# Antibody Fv design against a cupin domain-containing protein

The target is a cupin domain-containing protein from a Chloroflexota bacterium.

Target sequence: MSAETFMRVTNRADKPLADLVPGVRRAIFFDAAEGSAQLSFGAVEIDPGREIPVHRHRIGDRYVEEGFFVVDGEGEVRVGEQSSPIRAGSFCVMSPADGFHSIRNTGSKALKFVMCFAGTGVQMERKT

Starting heavy (HC) and light (LC) variable domains, each numbered sequentially: VH: DVQLQESGPSLVKPSQTLSLTCSVTGDIDPDDYLSWIRKFPGNRLEYMGFVKDKDNIYYNPSLKSRISITRDTSKNQYYLDLNSVTTEDTATYYCANDNFDYWGQGTLVTVSA VL: DIVLTQSPATLSVTPGNSVSLSCRASQSVSNDLHWYQQKSHESPRLLIKYATTLLSGIPSRFSGSGSGTDFTLSINSVETEDFGMYFCQQTYALPYTFGGGTKLEIK

All structures and binding outcomes here are computed predictions, not measurements.

## Candidate 1

HC I57F is paired with LC A93H. HC Ile57 only grazes target Pro22, and LC Ala93 lightly touches target Ala18 and Asp19. The predicted change in binding is a large decrease, so the starting design remains the current lead. No reliable pose emerges to show which replacement is responsible.

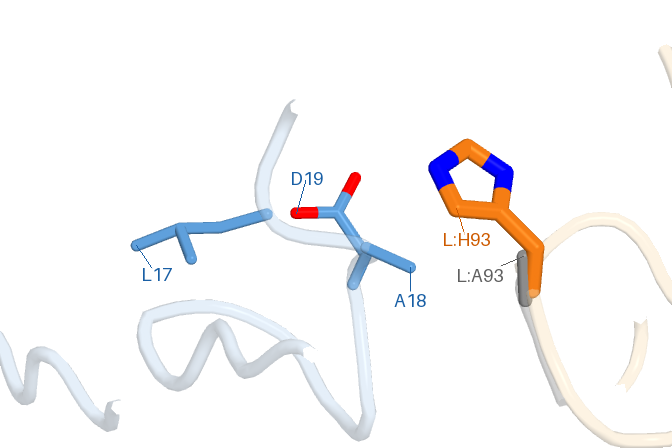
LC A93H overlaid on the earlier pose, with the old side chain gray, the new one orange, and target Leu17, Ala18 and Asp19 blue. These views use one predicted model apiece and draw its polar contacts as dashes; the description keeps to bonds found in a majority of the models.

## Candidate 2

The replacements are HC D98E and LC S30K. HC Asp98 forms a salt bridge with target Arg126, while LC Ser30 brushes target Ile28 and Asp31. The prediction makes this candidate much worse at holding the target than the current lead. Its placement is uncertain. Glutamate may be too long for the bridge, or lysine may fit poorly.

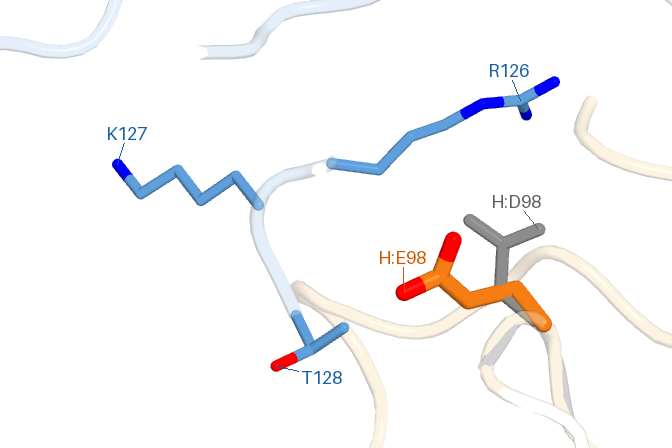
HC D98E overlaid on the earlier pose, near target Arg126, Lys127 and Thr128.

## Candidate 3

LC N31R/L94Y alters two loops. LC Asn31 rests against target Gly121. LC Leu94 lies along target Asp19, Leu20 and Val21, sharing a backbone hydrogen bond with Asp19. With these replacements in place, predicted binding falls sharply. There is no dependable pose, though crowding by either larger side chain is plausible.

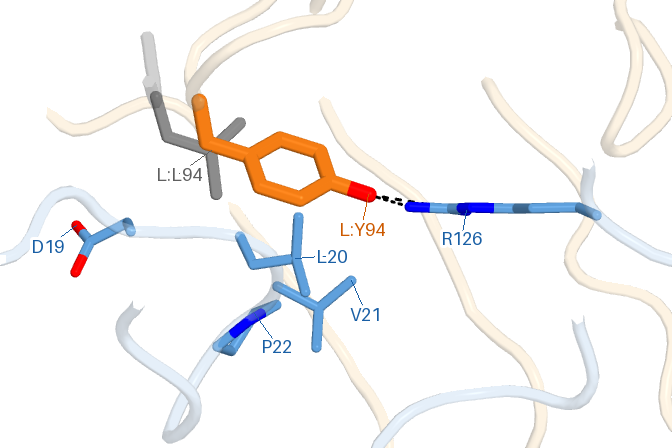
LC L94Y with target Asp19, Leu20, Val21, Pro22 and Arg126.

## Candidate 4

HC L34Y/I57P replaces Leu34, which has no steady target contact, and Ile57, at the edge of target Pro22. Judged against the current lead, the modelled hold is far looser. The complex cannot be placed confidently. With so little direct contact at stake, disturbed antibody loop geometry is a possible cause.

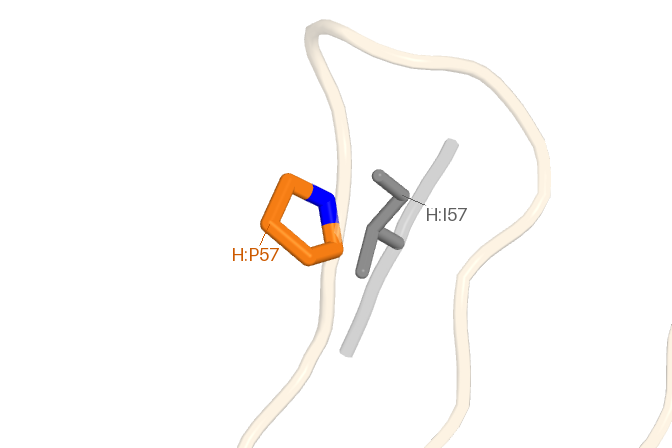
HC I57P, with no target residue near enough to draw.

## Candidate 5

HC K52G accompanies LC N31S. HC Lys52 makes no consistent target contact, and LC Asn31 meets target Gly121. The predicted verdict is improvement, and this candidate becomes the current lead.

LC Ser31 keeps the contact, while HC Gly52 gains none, so the contacts do not explain the gain. Removing a charge or freeing CDR-H2 might help, as might the smaller serine.

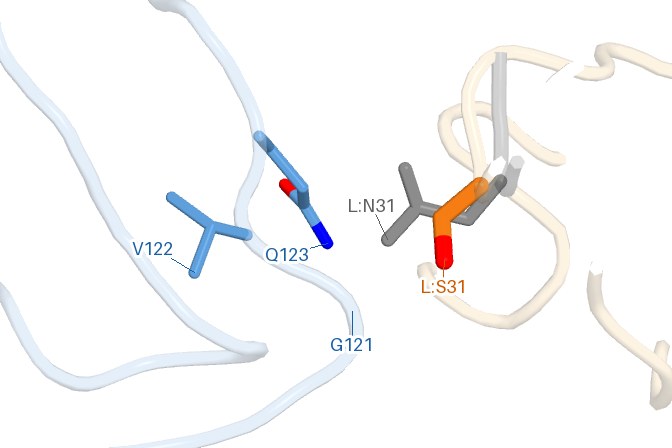
LC N31S beside target Gly121, Val122 and Gln123.

## Candidate 6

LC Y92F/L94W changes CDR-L3. LC Tyr92 lies against target Ala18 and Arg26, and hydrogen-bonds to Arg26 and the target Ile28 backbone. LC Leu94 covers target Leu20 and Val21. The computed effect on binding is a large decrease.

The pose shifts. Lacking a hydroxyl, LC Phe92 loses the Ile28 bond, and LC Trp94 leans on target Asp19 and Pro22 instead. LC Thr53 also loses its hydrogen bond to target Gln123. New packing elsewhere apparently cannot compensate.

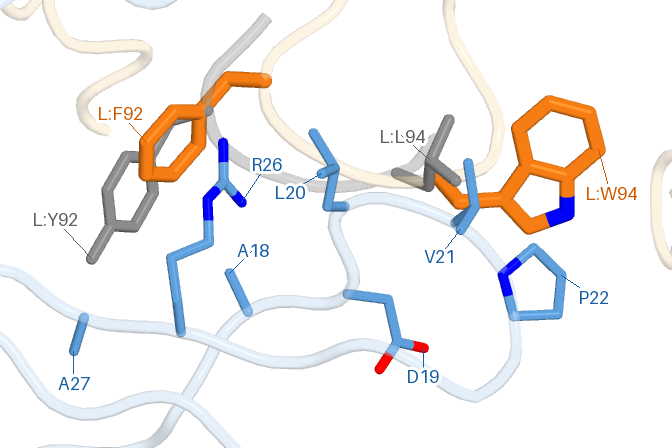
LC Y92F/L94W with target Ala18 through Pro22, Arg26 and Ala27.

## Candidate 7

HC D98Y and LC L94F replace the aspartate paired with target Arg126 and the leucine on target Leu20 and Val21. According to the prediction, the binder becomes much worse at holding the target.

HC Tyr98 touches Arg126 but cannot form a salt bridge. LC Phe94 moves its packing to target Pro22, LC Tyr92 loses its bond to target Ile28, and HC Asp53 approaches the like-charged target Glu51. Both poorer charge pairing and altered fit probably contribute.

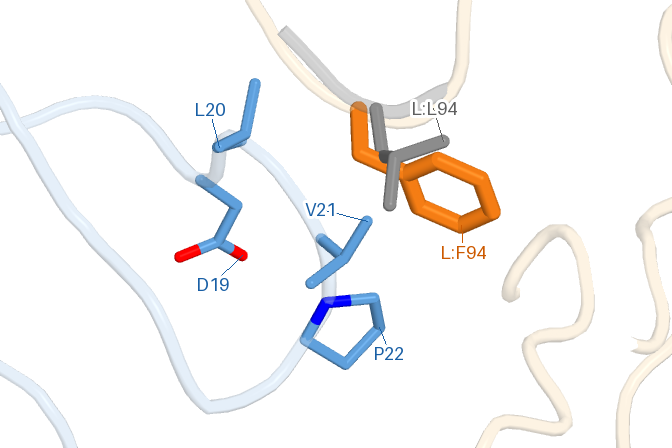
LC L94F beside target Asp19, Leu20, Val21 and Pro22.

## Candidate 8

LC Y50F/Y92E replaces two tyrosines. LC Tyr50 rests on target Gln123 and bonds to the target Met124 backbone, while LC Tyr92 engages target Ala18, Arg26 and Ile28. With both replacements, expected binding falls steeply. No trustworthy pose results. Losing two hydroxyls suited to backbone bonding, along with one aromatic ring, is a plausible cause.

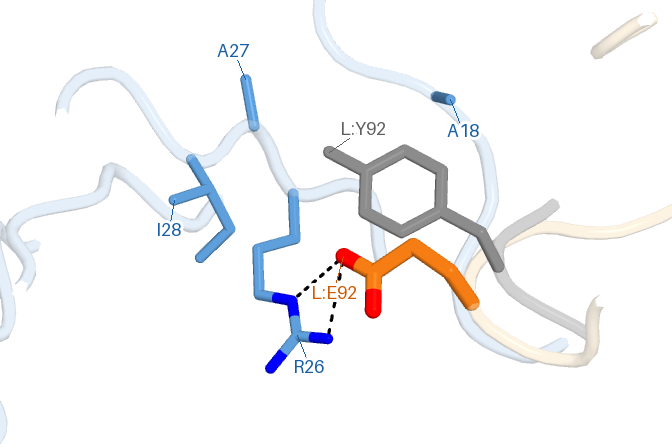
LC Y92E with target Ala18, Arg26, Ala27 and Ile28.

## Candidate 9

HC D31G/Y33R changes two neighbours of target Arg126: HC Asp31 bonds to it through the backbone, and HC Tyr33 lies against it. The modelled hold is neither appreciably firmer nor looser, and the current lead stays.

HC Gly31 only skims Arg126, while HC Arg33 packs against it despite their like charges. Light-chain hydrogen bonds to target Gln123 and Met124 disappear. The contacts leave this tolerance unexplained.

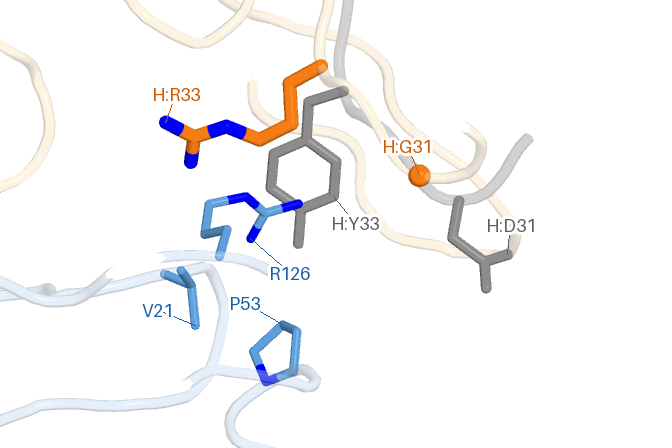
HC D31G/Y33R near target Val21, Pro53 and Arg126.

## Candidate 10

HC Y33W comes with LC L94R. HC Tyr33 touches target Arg126, and LC Leu94 covers target Leu20 and Val21 while bonding to the Asp19 backbone. The predicted verdict is severe impairment.

HC Trp33 adds contact with target Val21 and Pro53. LC Arg94 bonds to the Leu20 backbone but gives up the Asp19 bond and leucine's nonpolar packing. The bond from LC Thr53 to target Gln123 also goes. Placing a charge on a hydrophobic patch may be the main cost, though tryptophan is not tested alone.

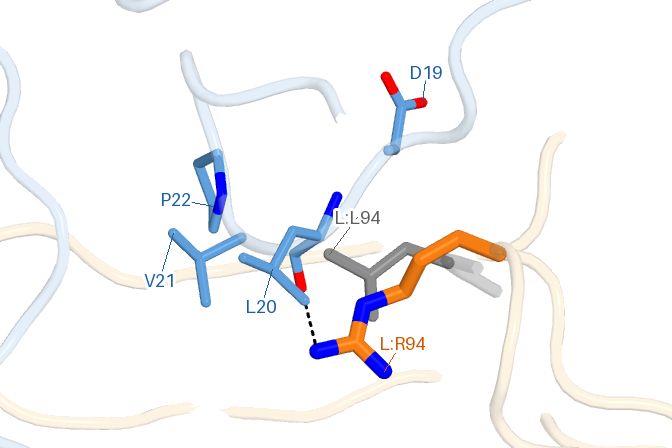
LC L94R beside target Asp19, Leu20, Val21 and Pro22.

## Candidate 11

HC Y33F/Y58F removes the hydroxyls from rings that touch target Arg126 and Pro22, respectively. The predicted change in binding is an increase, and both replacements enter the current lead.

HC Phe33 reaches target Val21 as well as Arg126, while HC Phe58 has only slight contact with Pro22. HC Lys54 gains a salt bridge to target Glu51 and a backbone hydrogen bond to target Arg50. The added packing and charge pairing may explain the gain, but neither replacement can be credited alone.

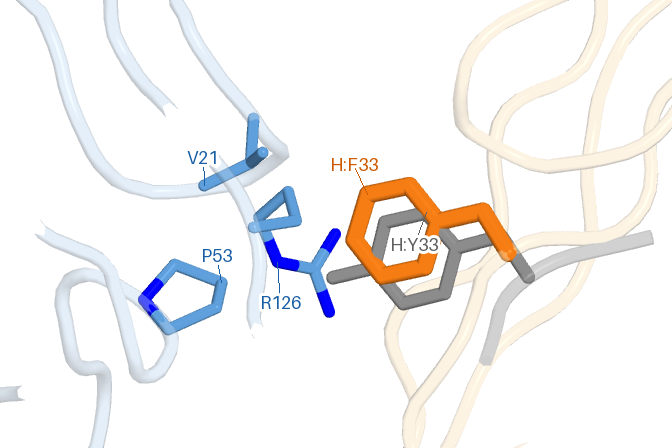
HC Y33F near target Val21, Pro53 and Arg126.

## Candidate 12

HC N99Y is combined with LC L94I. HC Asn99 grazes target Thr128, and LC Leu94 lies along target Asp19 through Val21. The prediction makes this binder worse at holding the target than the current lead.

HC Tyr99 contacts target Arg126 and Thr128 and bonds to the Arg126 backbone. LC Ile94 trades target Leu20 for Pro22. Meanwhile, HC Phe50 loses Pro22 and HC Lys54 loses its bond to target Arg50. Isoleucine's different branching or tyrosine's bulk may unsettle the surrounding fit.

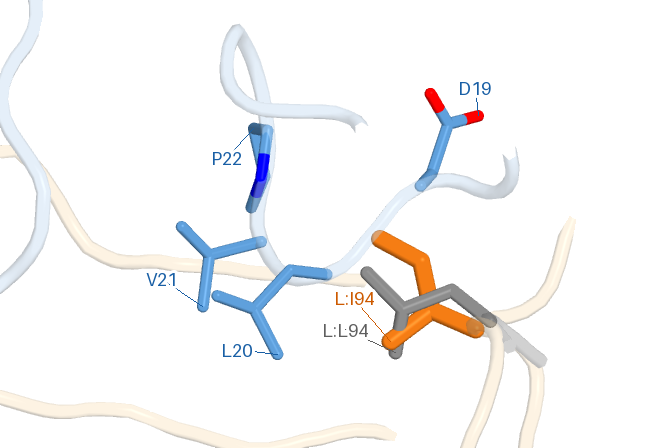
LC L94I beside target Asp19, Leu20, Val21 and Pro22.

## Candidate 13

HC I28S/D29Q alters CDR-H1, where Ile28 has no steady target contact and Asp29 meets target Thr128. With the pair in place, predicted binding rises, and the candidate becomes the current lead.

HC Gln29 keeps the Thr128 contact, HC Ser28 gains none, and HC Phe50 now also reaches target Val21. Removing a negative charge near the target's C-terminus might help, or the loop may settle differently.

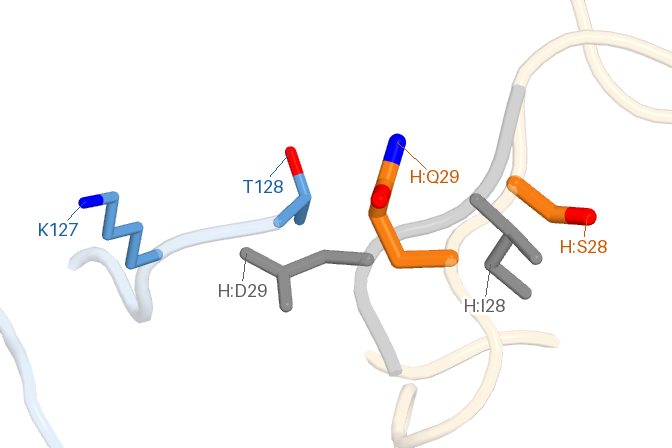
HC I28S/D29Q near target Lys127 and Thr128.

## Candidate 14

The replacements are HC F50D and LC L94G. HC Phe50 covers target Val21 and Pro22, and LC Leu94 touches target Asp19 and Val21. Against the current lead, the computed hold is far looser. No convincing pose is found, probably because both replacements strip nonpolar surface from around Val21.

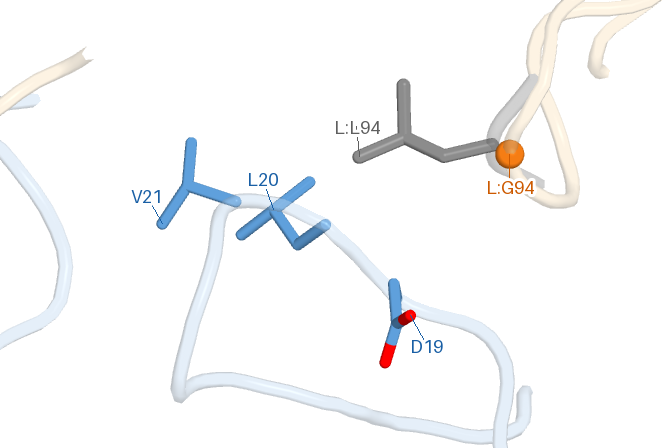
LC L94G overlaid on the earlier pose, beside target Asp19, Leu20 and Val21.

## Candidate 15

LC S30Y/S31V replaces serines that touch target Ile28 and Gly121, respectively. The predicted verdict is essentially no change, so the current lead stays.

LC Tyr30 spreads over target Ile28, Asp31 and Gly121, and hydrogen-bonds to target Ser40 and the backbones of Gly121 and Val122. LC Val31 still meets Gly121. The cost of burying polar groups may offset the new bonds.

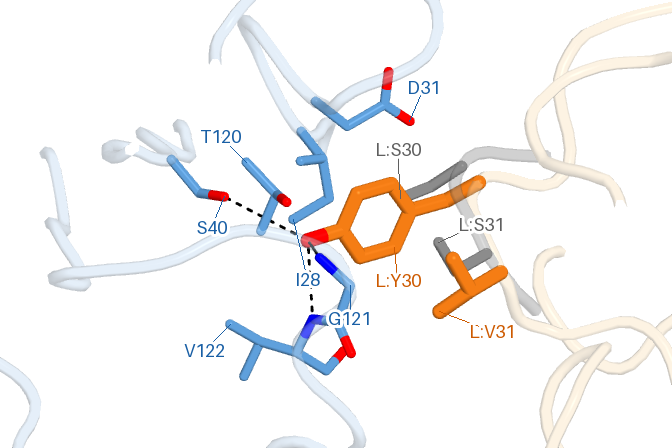
LC S30Y/S31V with target Ile28, Asp31, Ser40, Thr120, Gly121 and Val122.

## Final design

Candidate 13 is the best overall, carrying HC I28S/D29Q/Y33F/K52G/Y58F and LC N31S. It is predicted to bind far better than the start, with a confidently modelled interface.

Final sequences: VH: DVQLQESGPSLVKPSQTLSLTCSVTGDSQPDDFLSWIRKFPGNRLEYMGFVGDKDNIFYNPSLKSRISITRDTSKNQYYLDLNSVTTEDTATYYCANDNFDYWGQGTLVTVSA VL: DIVLTQSPATLSVTPGNSVSLSCRASQSVSSDLHWYQQKSHESPRLLIKYATTLLSGIPSRFSGSGSGTDFTLSINSVETEDFGMYFCQQTYALPYTFGGGTKLEIK

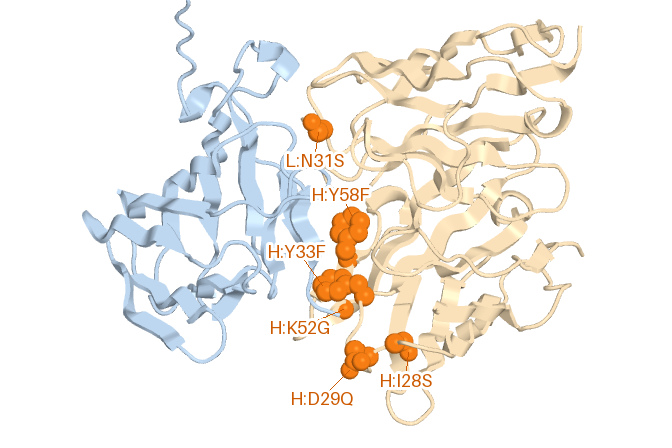
The final complex, with the target pale blue, the binder pale orange and side chains that differ from the start as orange spheres.

## What the target wants from a binder

The predictions favor nonpolar side chains around target Val21 and Pro22: phenylalanine at HC 33 and 50, and leucine at LC 94. They also favor complementary charges, with HC Asp98 facing target Arg126, LC Asp32 facing target Arg26 and HC Lys54 facing target Glu51. LC Tyr50 and Tyr92 combine packing with hydrogen bonds to the target backbone, supported by polar HC Asn56 and LC Thr53 at target Arg50 and Gln123.

Because replacements come in pairs, single-position lessons remain inferences. Still, every candidate that replaces LC Leu94, LC Tyr92, HC Asp98 or HC Ile57 has weaker predicted binding, and extra contacts from bulkier residues do not ensure a gain. The predictions favor keeping those residues and making modest changes, mostly toward smaller side chains, around them.